Researcher: The target is a RAMA domain-containing protein from Alphaproteobacteria: MLYSPNRRWRAKVRADGTLITDDFKGSIHQVGAHVQGAPACNGWQFWCVNVEGRLVPIDFLRQKLRAGMN

The starting binder is an antibody Fv: VH: EVQLVESGPALVKPTQTLTLTCSFSGFSLSTTGMGVSWIRQPPGKALEWLALIQYFRGKDYITYSSSLKTRLTISKDTSKSQVVLTMTNMDPVDTATYYCARFYQGRYPGNGYFDLWGRGTLVTVSS VL: QPVLTQPPSASGTPGQRVTISCSGSSSDFADDSVSWYQQVPGTAPKLLIYGNSNRASGVPDRFSGSKSATSASLAISGLQSEDEADYYCAAIGYSNEVTAVFGGGTKLTVL

A model of the two together, with the target as the first chain:
Amino acid sequence: MLYSPNRRWRAKVRADGTLITDDFKGSIHQVGAHVQGAPACNGWQFWCVNVEGRLVPIDFLRQKLRAGMN
Amino acid sequence: EVQLVESGPALVKPTQTLTLTCSFSGFSLSTTGMGVSWIRQPPGKALEWLALIQYFRGKDYITYSSSLKTRLTISKDTSKSQVVLTMTNMDPVDTATYYCARFYQGRYPGNGYFDLWGRGTLVTVSS
Amino acid sequence: QPVLTQPPSASGTPGQRVTISCSGSSSDFADDSVSWYQQVPGTAPKLLIYGNSNRASGVPDRFSGSKSATSASLAISGLQSEDEADYYCAAIGYSNEVTAVFGGGTKLTVL
């Protein structure tokens, strides 16, 4: 489950890495833009995971993955 | 009938500012996901995207080519059905045919495309 | 700065199938929407394909598009002499703001 920074919106992660809400599915960018009513969104910075009660942007997980691949 | 027509000077001297007007009809820039973009093409060369102005859910969104953004300003006048591009500090390498095109993406991000193009206007920058 | 790479030229004989590739240099390309444009010399570009694989109104079904995470492809089956033109791919990005980039273009010659 991913959350917007203010916890106003939630999205489930699908097996292919796309997101889904009640009424829309797509990339992290598309779903982030959709819930905000905007034409674009940096989904890596917008969507967060809950880590021990604190919301952390998913870009942190991407950066860890890239560093661990070395 | 949907149309876009470019207008502006055919000849500009180096360092001058270019002002181009796109006059359009048959659609509205108050429709979500509807916009106008400027694209140029130097003679014999590839298309190069310059700028976009798009209406989306009550707001206008403006974007520019990253390499040219300090030289570009795009604006609209909805009452005249016009979009205006200003490009500063013109140089001979900016000689190109300049097109305006309708951009449409609808309600969903990432589905955008340029479905209608004007005939283009050739701008020559010569010392 | 993102780059879309196309072969500078392609050719075929009438009736053949020709494929034109479009390769993205950025990892963001996987999420971008690709469209294809035909430009007959001396004229403005015309939309052929949008949303990676959807044909624009009035475009024959012998034109088709496809896309992967790193590349897109335009296929023209049953090649005809009037298909001789320049072909451009464009990628529309939406990961921060709506942006566009065009490929370098492919000159298609019908032999």

Where do they meet?

Modeller: Every structure and outcome here is a prediction, and experiments might show something different. Numbering is sequential along each chain; HC and LC mark the binder's heavy and light chains. The site centres on a target helix carrying His29, Gln30 and His34, and the loop from Gly37 to Asn42. CDR-H2 lies against that loop, CDR-H3 and CDR-L1 meet the helix, and CDR-L3 reaches both.

Researcher: Take the best design so far as the parent sequence for each step. In CDR-L3, LC Ser95 rests against target His29, while LC Asn96 grazes target Ala40, Cys41 and Asn42. Tell me whether LC S95L with N96L leaves binding better or worse.

Modeller: Worse, by prediction. No reliable pose emerges, so contacts cannot explain it, though two greasy side chains may suit this polar patch poorly.

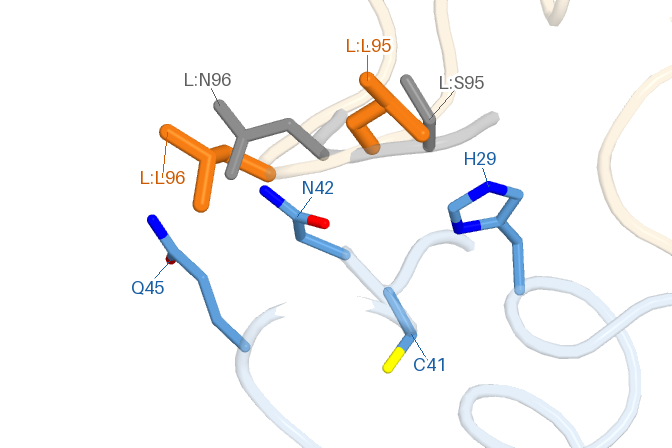
LC S95L and N96L, with old side chains gray, new ones orange, and target His29, Cys41, Asn42 and Gln45 blue. Here and below, any dashes link polar atoms that lie close in one sampled model; only those that persist from model to model count as bonds in the text.

Researcher: At those same positions, would LC S95K with N96D be expected to raise or lower binding?

Modeller: Raise it, most likely, and both enter the parent sequence. LC Lys95 keeps target His29 and adds Asn42, which LC Asp96 also meets. Lysine's reach and aspartate's compact polar group plausibly fit here, but their contributions cannot be separated.

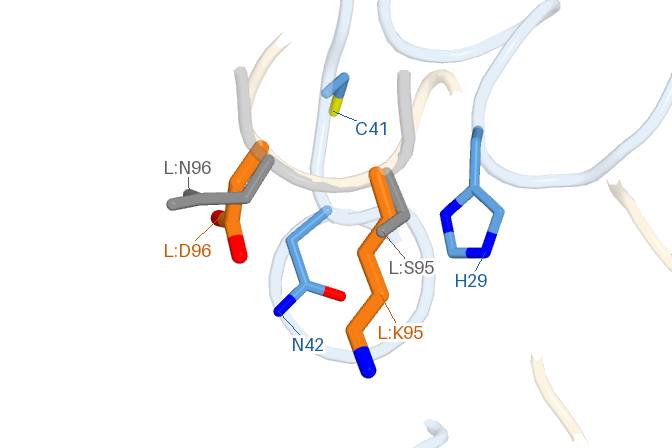
LC S95K and N96D beside target His29, Cys41 and Asn42.

Researcher: HC Tyr108 in CDR-H3 touches target Phe24 and His34, and LC Tyr94 shares a backbone hydrogen bond with target Cys41. Explain what HC Y108I with LC Y94N does.

Modeller: It leaves predicted binding about unchanged, so the parent sequence stays. HC Ile108 keeps only target Phe24. LC Asn94 retains the Cys41 bond, touches target His29 and Ala40, and bonds to the Pro39 backbone, while HC Pro109 also gains contacts. Gains and losses may cancel.

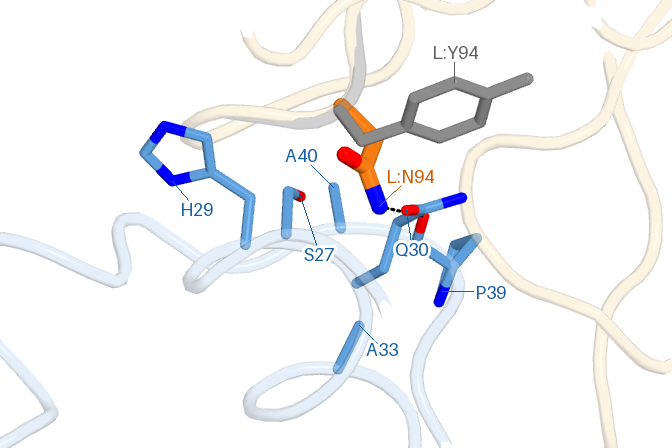
LC Y94N among target His29, Gln30, Pro39 and Ala40.

Researcher: LC Asp96 sits against target Asn42. Describe how the LC D96Y variant binds compared with the parent sequence.

Modeller: It is predicted to bind more weakly, so aspartate stays. Tyrosine keeps that contact and even hydrogen-bonds to target Asn42, while LC Asp31 loses target Ser27. I infer that small size or negative charge matters more here than an extra hydrogen bond.

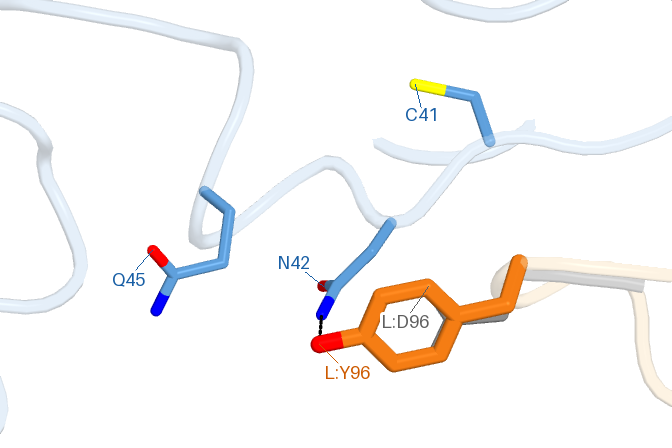
LC D96Y beside target Cys41, Asn42 and Gln45.

Researcher: HC Phe56 in CDR-H2 covers target Gly37, Ala38 and Pro39; LC Lys95 spans target His29 and Asn42. Does HC F56M with LC K95F strengthen the hold?

Modeller: No, modelled binding gets weaker, and neither is kept. LC Phe95 retains its partners and adds backbone bonds with target Cys41 and Asn42. However, HC Met56 loses target Gly37, and LC Asp96 loses target Asn42. A flexible chain may cover the loop less well than a ring, though either replacement could be responsible.

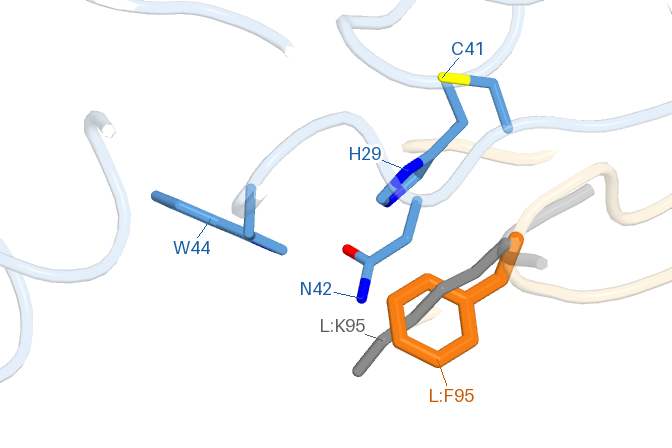
LC K95F with target His29, Cys41, Asn42 and Trp44.

Researcher: HC Tyr61 in CDR-H2 touches target Pro39. HC Pro109 meets target Gln30, Ala33 and His34, HC Gly110 brushes Gln30, and LC Asp96 meets target Asn42. Would HC Y61E, P109T and G110P with LC D96T bind any differently?

Modeller: Yes, far more weakly in the prediction, so all are dropped. There is no dependable pose to inspect. Removing a ring from target Pro39 could cost packing, and moving a proline could distort CDR-H3.

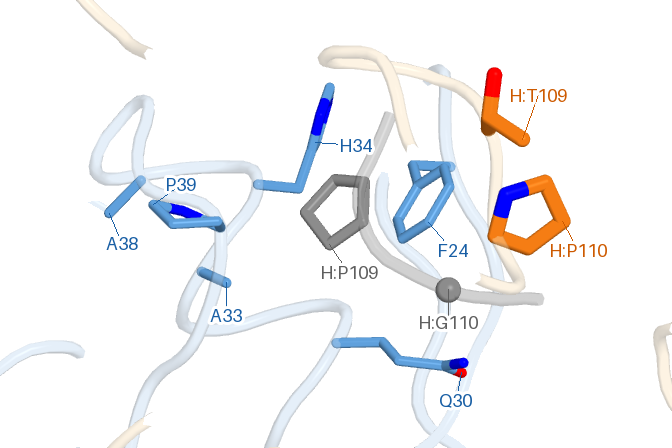
HC P109T and G110P, laid onto the earlier design's pose, near target Gln30, Ala33 and His34.

Researcher: HC Arg57 in CDR-H2 touches target Gly37, HC Pro109 lies on the helix, and LC Tyr94 and Lys95 meet target Cys41, His29 and Asn42 between them. Tell me whether HC R57Y and P109A with LC Y94W and K95R bind better or worse.

Modeller: Worse, as computed, and the parent sequence stands. The binder's placement is too uncertain to trace the loss to any one replacement.

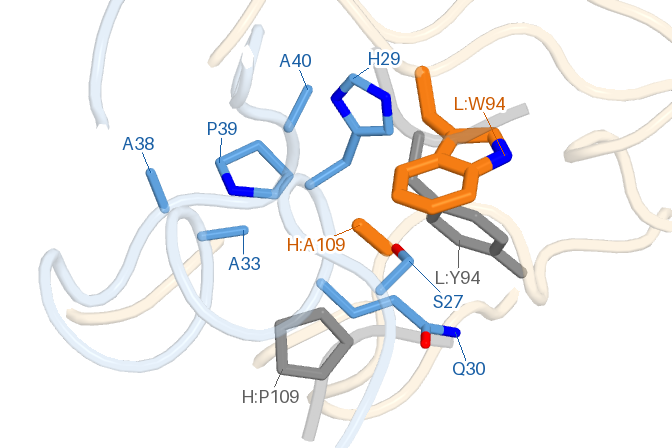
HC P109A and LC Y94W near target His29, Gln30, Ala33 and Pro39.

Researcher: HC Phe56 and Arg57 share target Gly37, HC Tyr108 meets target Phe24 and His34, and LC Tyr94 bonds to target Cys41. Would HC F56D, R57Y and Y108M with LC Y94W be expected to raise or lower binding?

Modeller: Lower it greatly, most likely, so none carries forward. Without a trustworthy pose I can only suggest a cause: aspartate would be costly to bury against the nonpolar stretch from target Gly37 to Pro39.

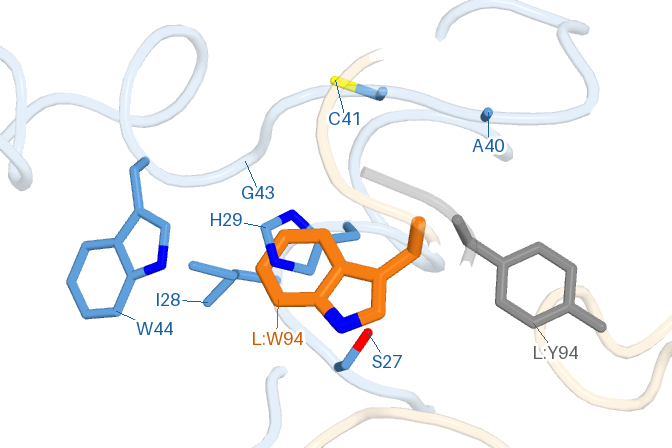
LC Y94W, laid onto the earlier design's pose, near target His29, Ala40, Cys41 and Trp44.

Researcher: HC Arg57 and Tyr61 rest on the target loop, HC Tyr108 on target Phe24 and His34, and LC Lys95 on target His29 and Asn42. Explain what HC R57E, Y61F and Y108H with LC K95F do.

Modeller: They impair predicted binding and are discarded. No clear arrangement emerges to explain why. LC K95F again appears in a weaker variant, but again with other replacements.

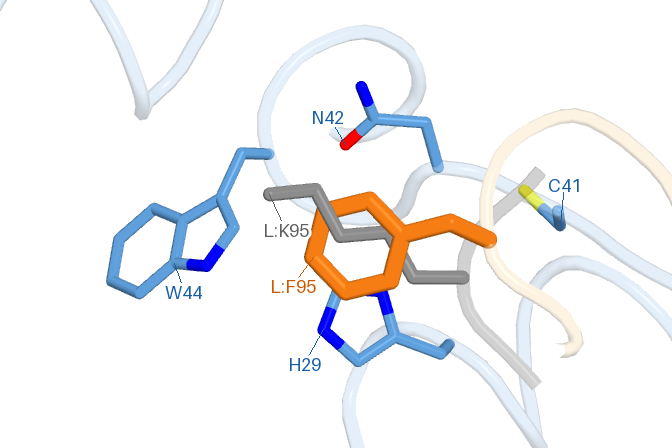
LC K95F near target His29, Cys41, Asn42 and Trp44.

Researcher: LC Asp31 in CDR-L1 touches target Ser27 and hydrogen-bonds to His29. Describe how the LC D31Y variant binds.

Modeller: It is predicted to bind more tightly and becomes the parent sequence. The tyrosine gives up that hydrogen bond and lies against target His29 and Trp44. Elsewhere, HC Arg57 gains hydrogen bonds to target His34. This replacement stands alone, so the credit is clear; probably two aromatic neighbours offer a ring more than they offer a small acid.

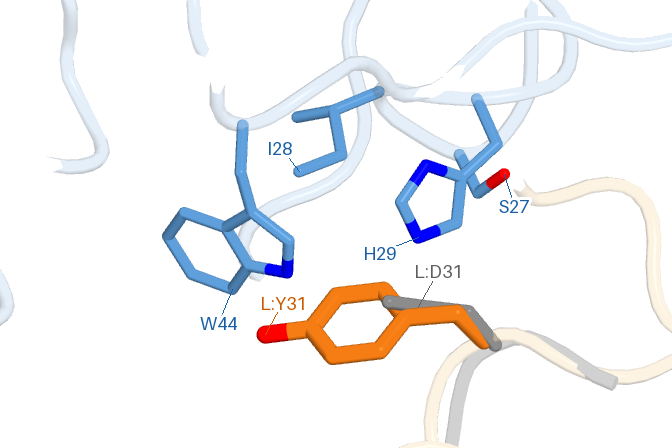
LC D31Y with target Ser27, Ile28, His29 and Trp44.

Researcher: HC Arg57 now bonds to target His34 besides touching Gly37, and LC Lys95 still spans target His29 and Asn42. Does HC R57Y with LC K95R strengthen binding?

Modeller: No, computed binding gets weaker, so both are left out. LC Arg95 keeps lysine's partners, whereas HC Tyr57 retains only target Gly37. Losing the His34 bonds without compensation is a plausible cause, although arginine's broader tip at LC 95 could also matter.

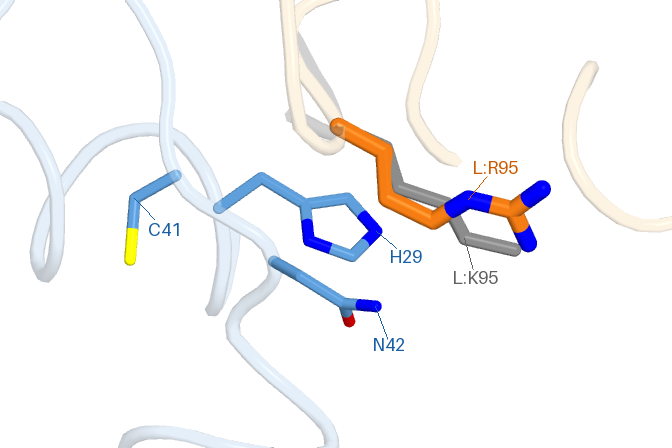
LC K95R beside target His29, Cys41 and Asn42.

Researcher: LC Ala56 in CDR-L2 makes no lasting contact with the target. Would LC A56P bind any differently?

Modeller: No, essentially no differently in the model, and the parent sequence stays. Proline does not engage the target either, which probably explains the indifference.

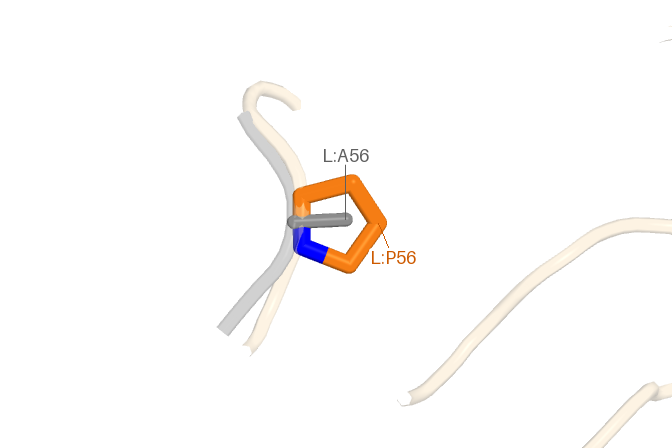
LC A56P, with no target residue close enough to draw.

Researcher: In CDR-L1, LC Ser27 skims target Arg66, and LC Tyr31 lies against target His29 and Trp44. Tell me whether LC S27L with Y31W leaves binding better or worse.

Modeller: Worse, by prediction, so neither is adopted. LC Leu27 still hardly reaches target Arg66. LC Trp31 trades target His29 and Trp44 for Gly17 and Ser27, while LC Asp96 gains a backbone bond with target Cys41. The larger ring may not fit where tyrosine sits, though the leucine could contribute.

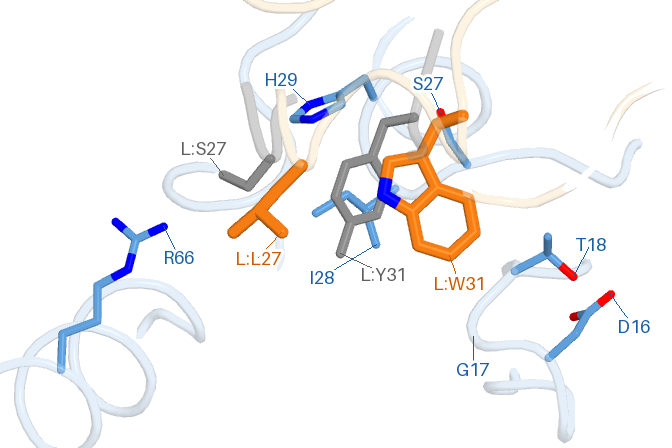
LC Y31W and S27L with target Gly17, Ser27, His29 and Arg66.

Researcher: HC Tyr108 and Pro109 both touch target Phe24 and His34, and the proline also meets target Gln30 and Ala33. Would HC Y108H with P109F be expected to raise or lower binding?

Modeller: Raise it, most likely, and both join the parent sequence. HC His108 has no stable contact, HC Phe109 meets target Lys25, and HC Arg57 loses its bonds to target His34. However, HC Gln105 now rests on target Pro39 and bonds to its backbone, and HC Asn111 bonds to target Gln30. Removing proline's constraint may let CDR-H3 resettle so that these neighbours engage, but neither replacement is isolated.

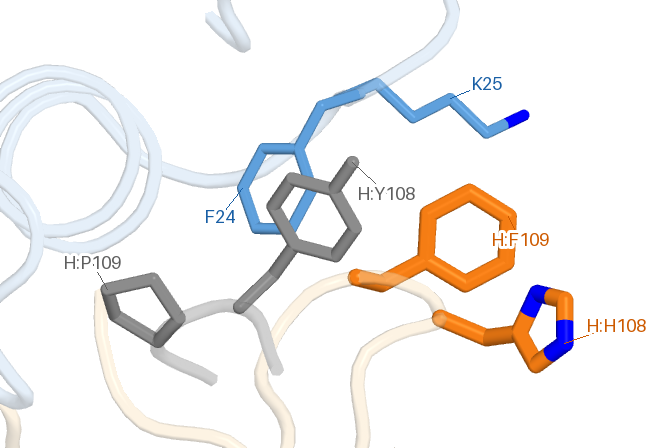
HC P109F and Y108H near target Phe24 and Lys25, with the old binder laid onto the new pose.

Researcher: HC Phe56 covers target Gly37 through Pro39, and HC Arg57 touches Gly37. In CDR-L2, LC Ser53 and Ala56 have no regular target partner. Explain what HC F56Y and R57M with LC S53D and A56P do.

Modeller: They enhance predicted binding, and all are kept. HC Tyr56 and Met57 preserve the same contacts, both LC positions stay off the target, and the HC Arg107 backbone gains a hydrogen bond to target His34. Methionine may suit a spot where arginine no longer makes hydrogen bonds. LC A56P is neutral alone in an earlier parent sequence, which points towards the others, but the contacts do not settle which.

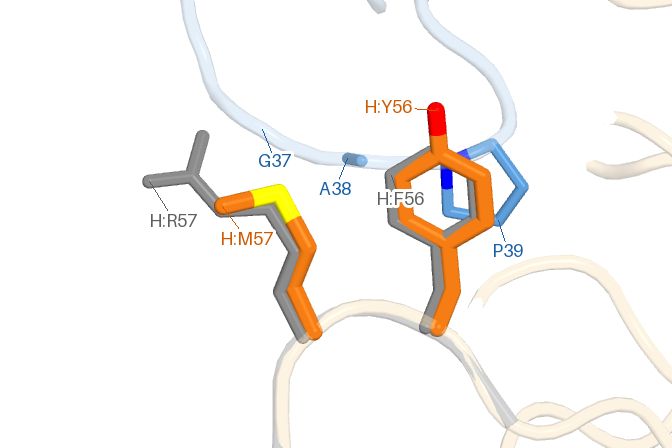
HC F56Y and R57M beside target Gly37, Ala38 and Pro39.

Researcher: Which design is best overall?

Modeller: This one, with a confidently modelled interface and far better predicted binding than the start. It carries HC F56Y, R57M, Y108H and P109F, and LC D31Y, S53D, A56P, S95K and N96D: VH: EVQLVESGPALVKPTQTLTLTCSFSGFSLSTTGMGVSWIRQPPGKALEWLALIQYYMGKDYITYSSSLKTRLTISKDTSKSQVVLTMTNMDPVDTATYYCARFYQGRHFGNGYFDLWGRGTLVTVSS VL: QPVLTQPPSASGTPGQRVTISCSGSSSDFAYDSVSWYQQVPGTAPKLLIYGNDNRPSGVPDRFSGSKSATSASLAISGLQSEDEADYYCAAIGYKDEVTAVFGGGTKLTVL

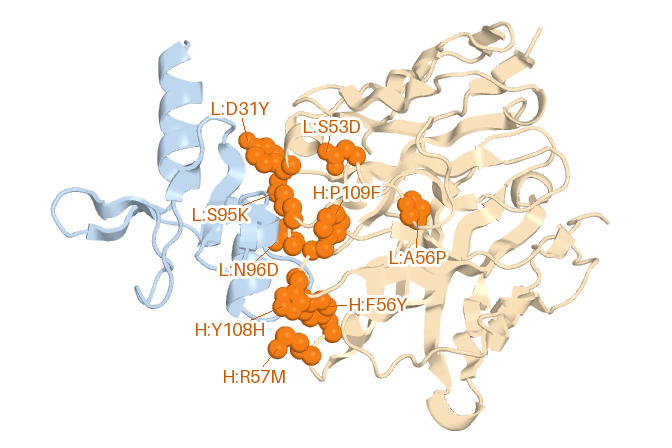
The whole final complex, with the target pale blue, the binder pale orange, and side chains that differ from the start as orange spheres.

Researcher: What does this target want from a binder?

Modeller: The predictions favor nonpolar cover over target Gly37 to Pro39, supplied by rings at HC 56 and 61, with HC Met57 and LC Val98 alongside. They favor tyrosine at LC 31, against target His29 and Trp44, and LC Lys95 with Asp96 around target Asn42. LC 94 bonds to target Cys41 through its backbone, which both tyrosine and asparagine allow. CDR-H3 contributes hydrogen bonds from HC Gln105, Asn111 and the Arg107 backbone; HC His108 and Phe109 may mainly shape that loop.

The clearest thing to avoid is tyrosine at LC 96. Tryptophan at LC 31 or 94, leucine, phenylalanine or arginine at LC 95, nonaromatic residues at HC 56, and tyrosine at HC 57 also accompany weaker predicted binding, though always alongside other replacements.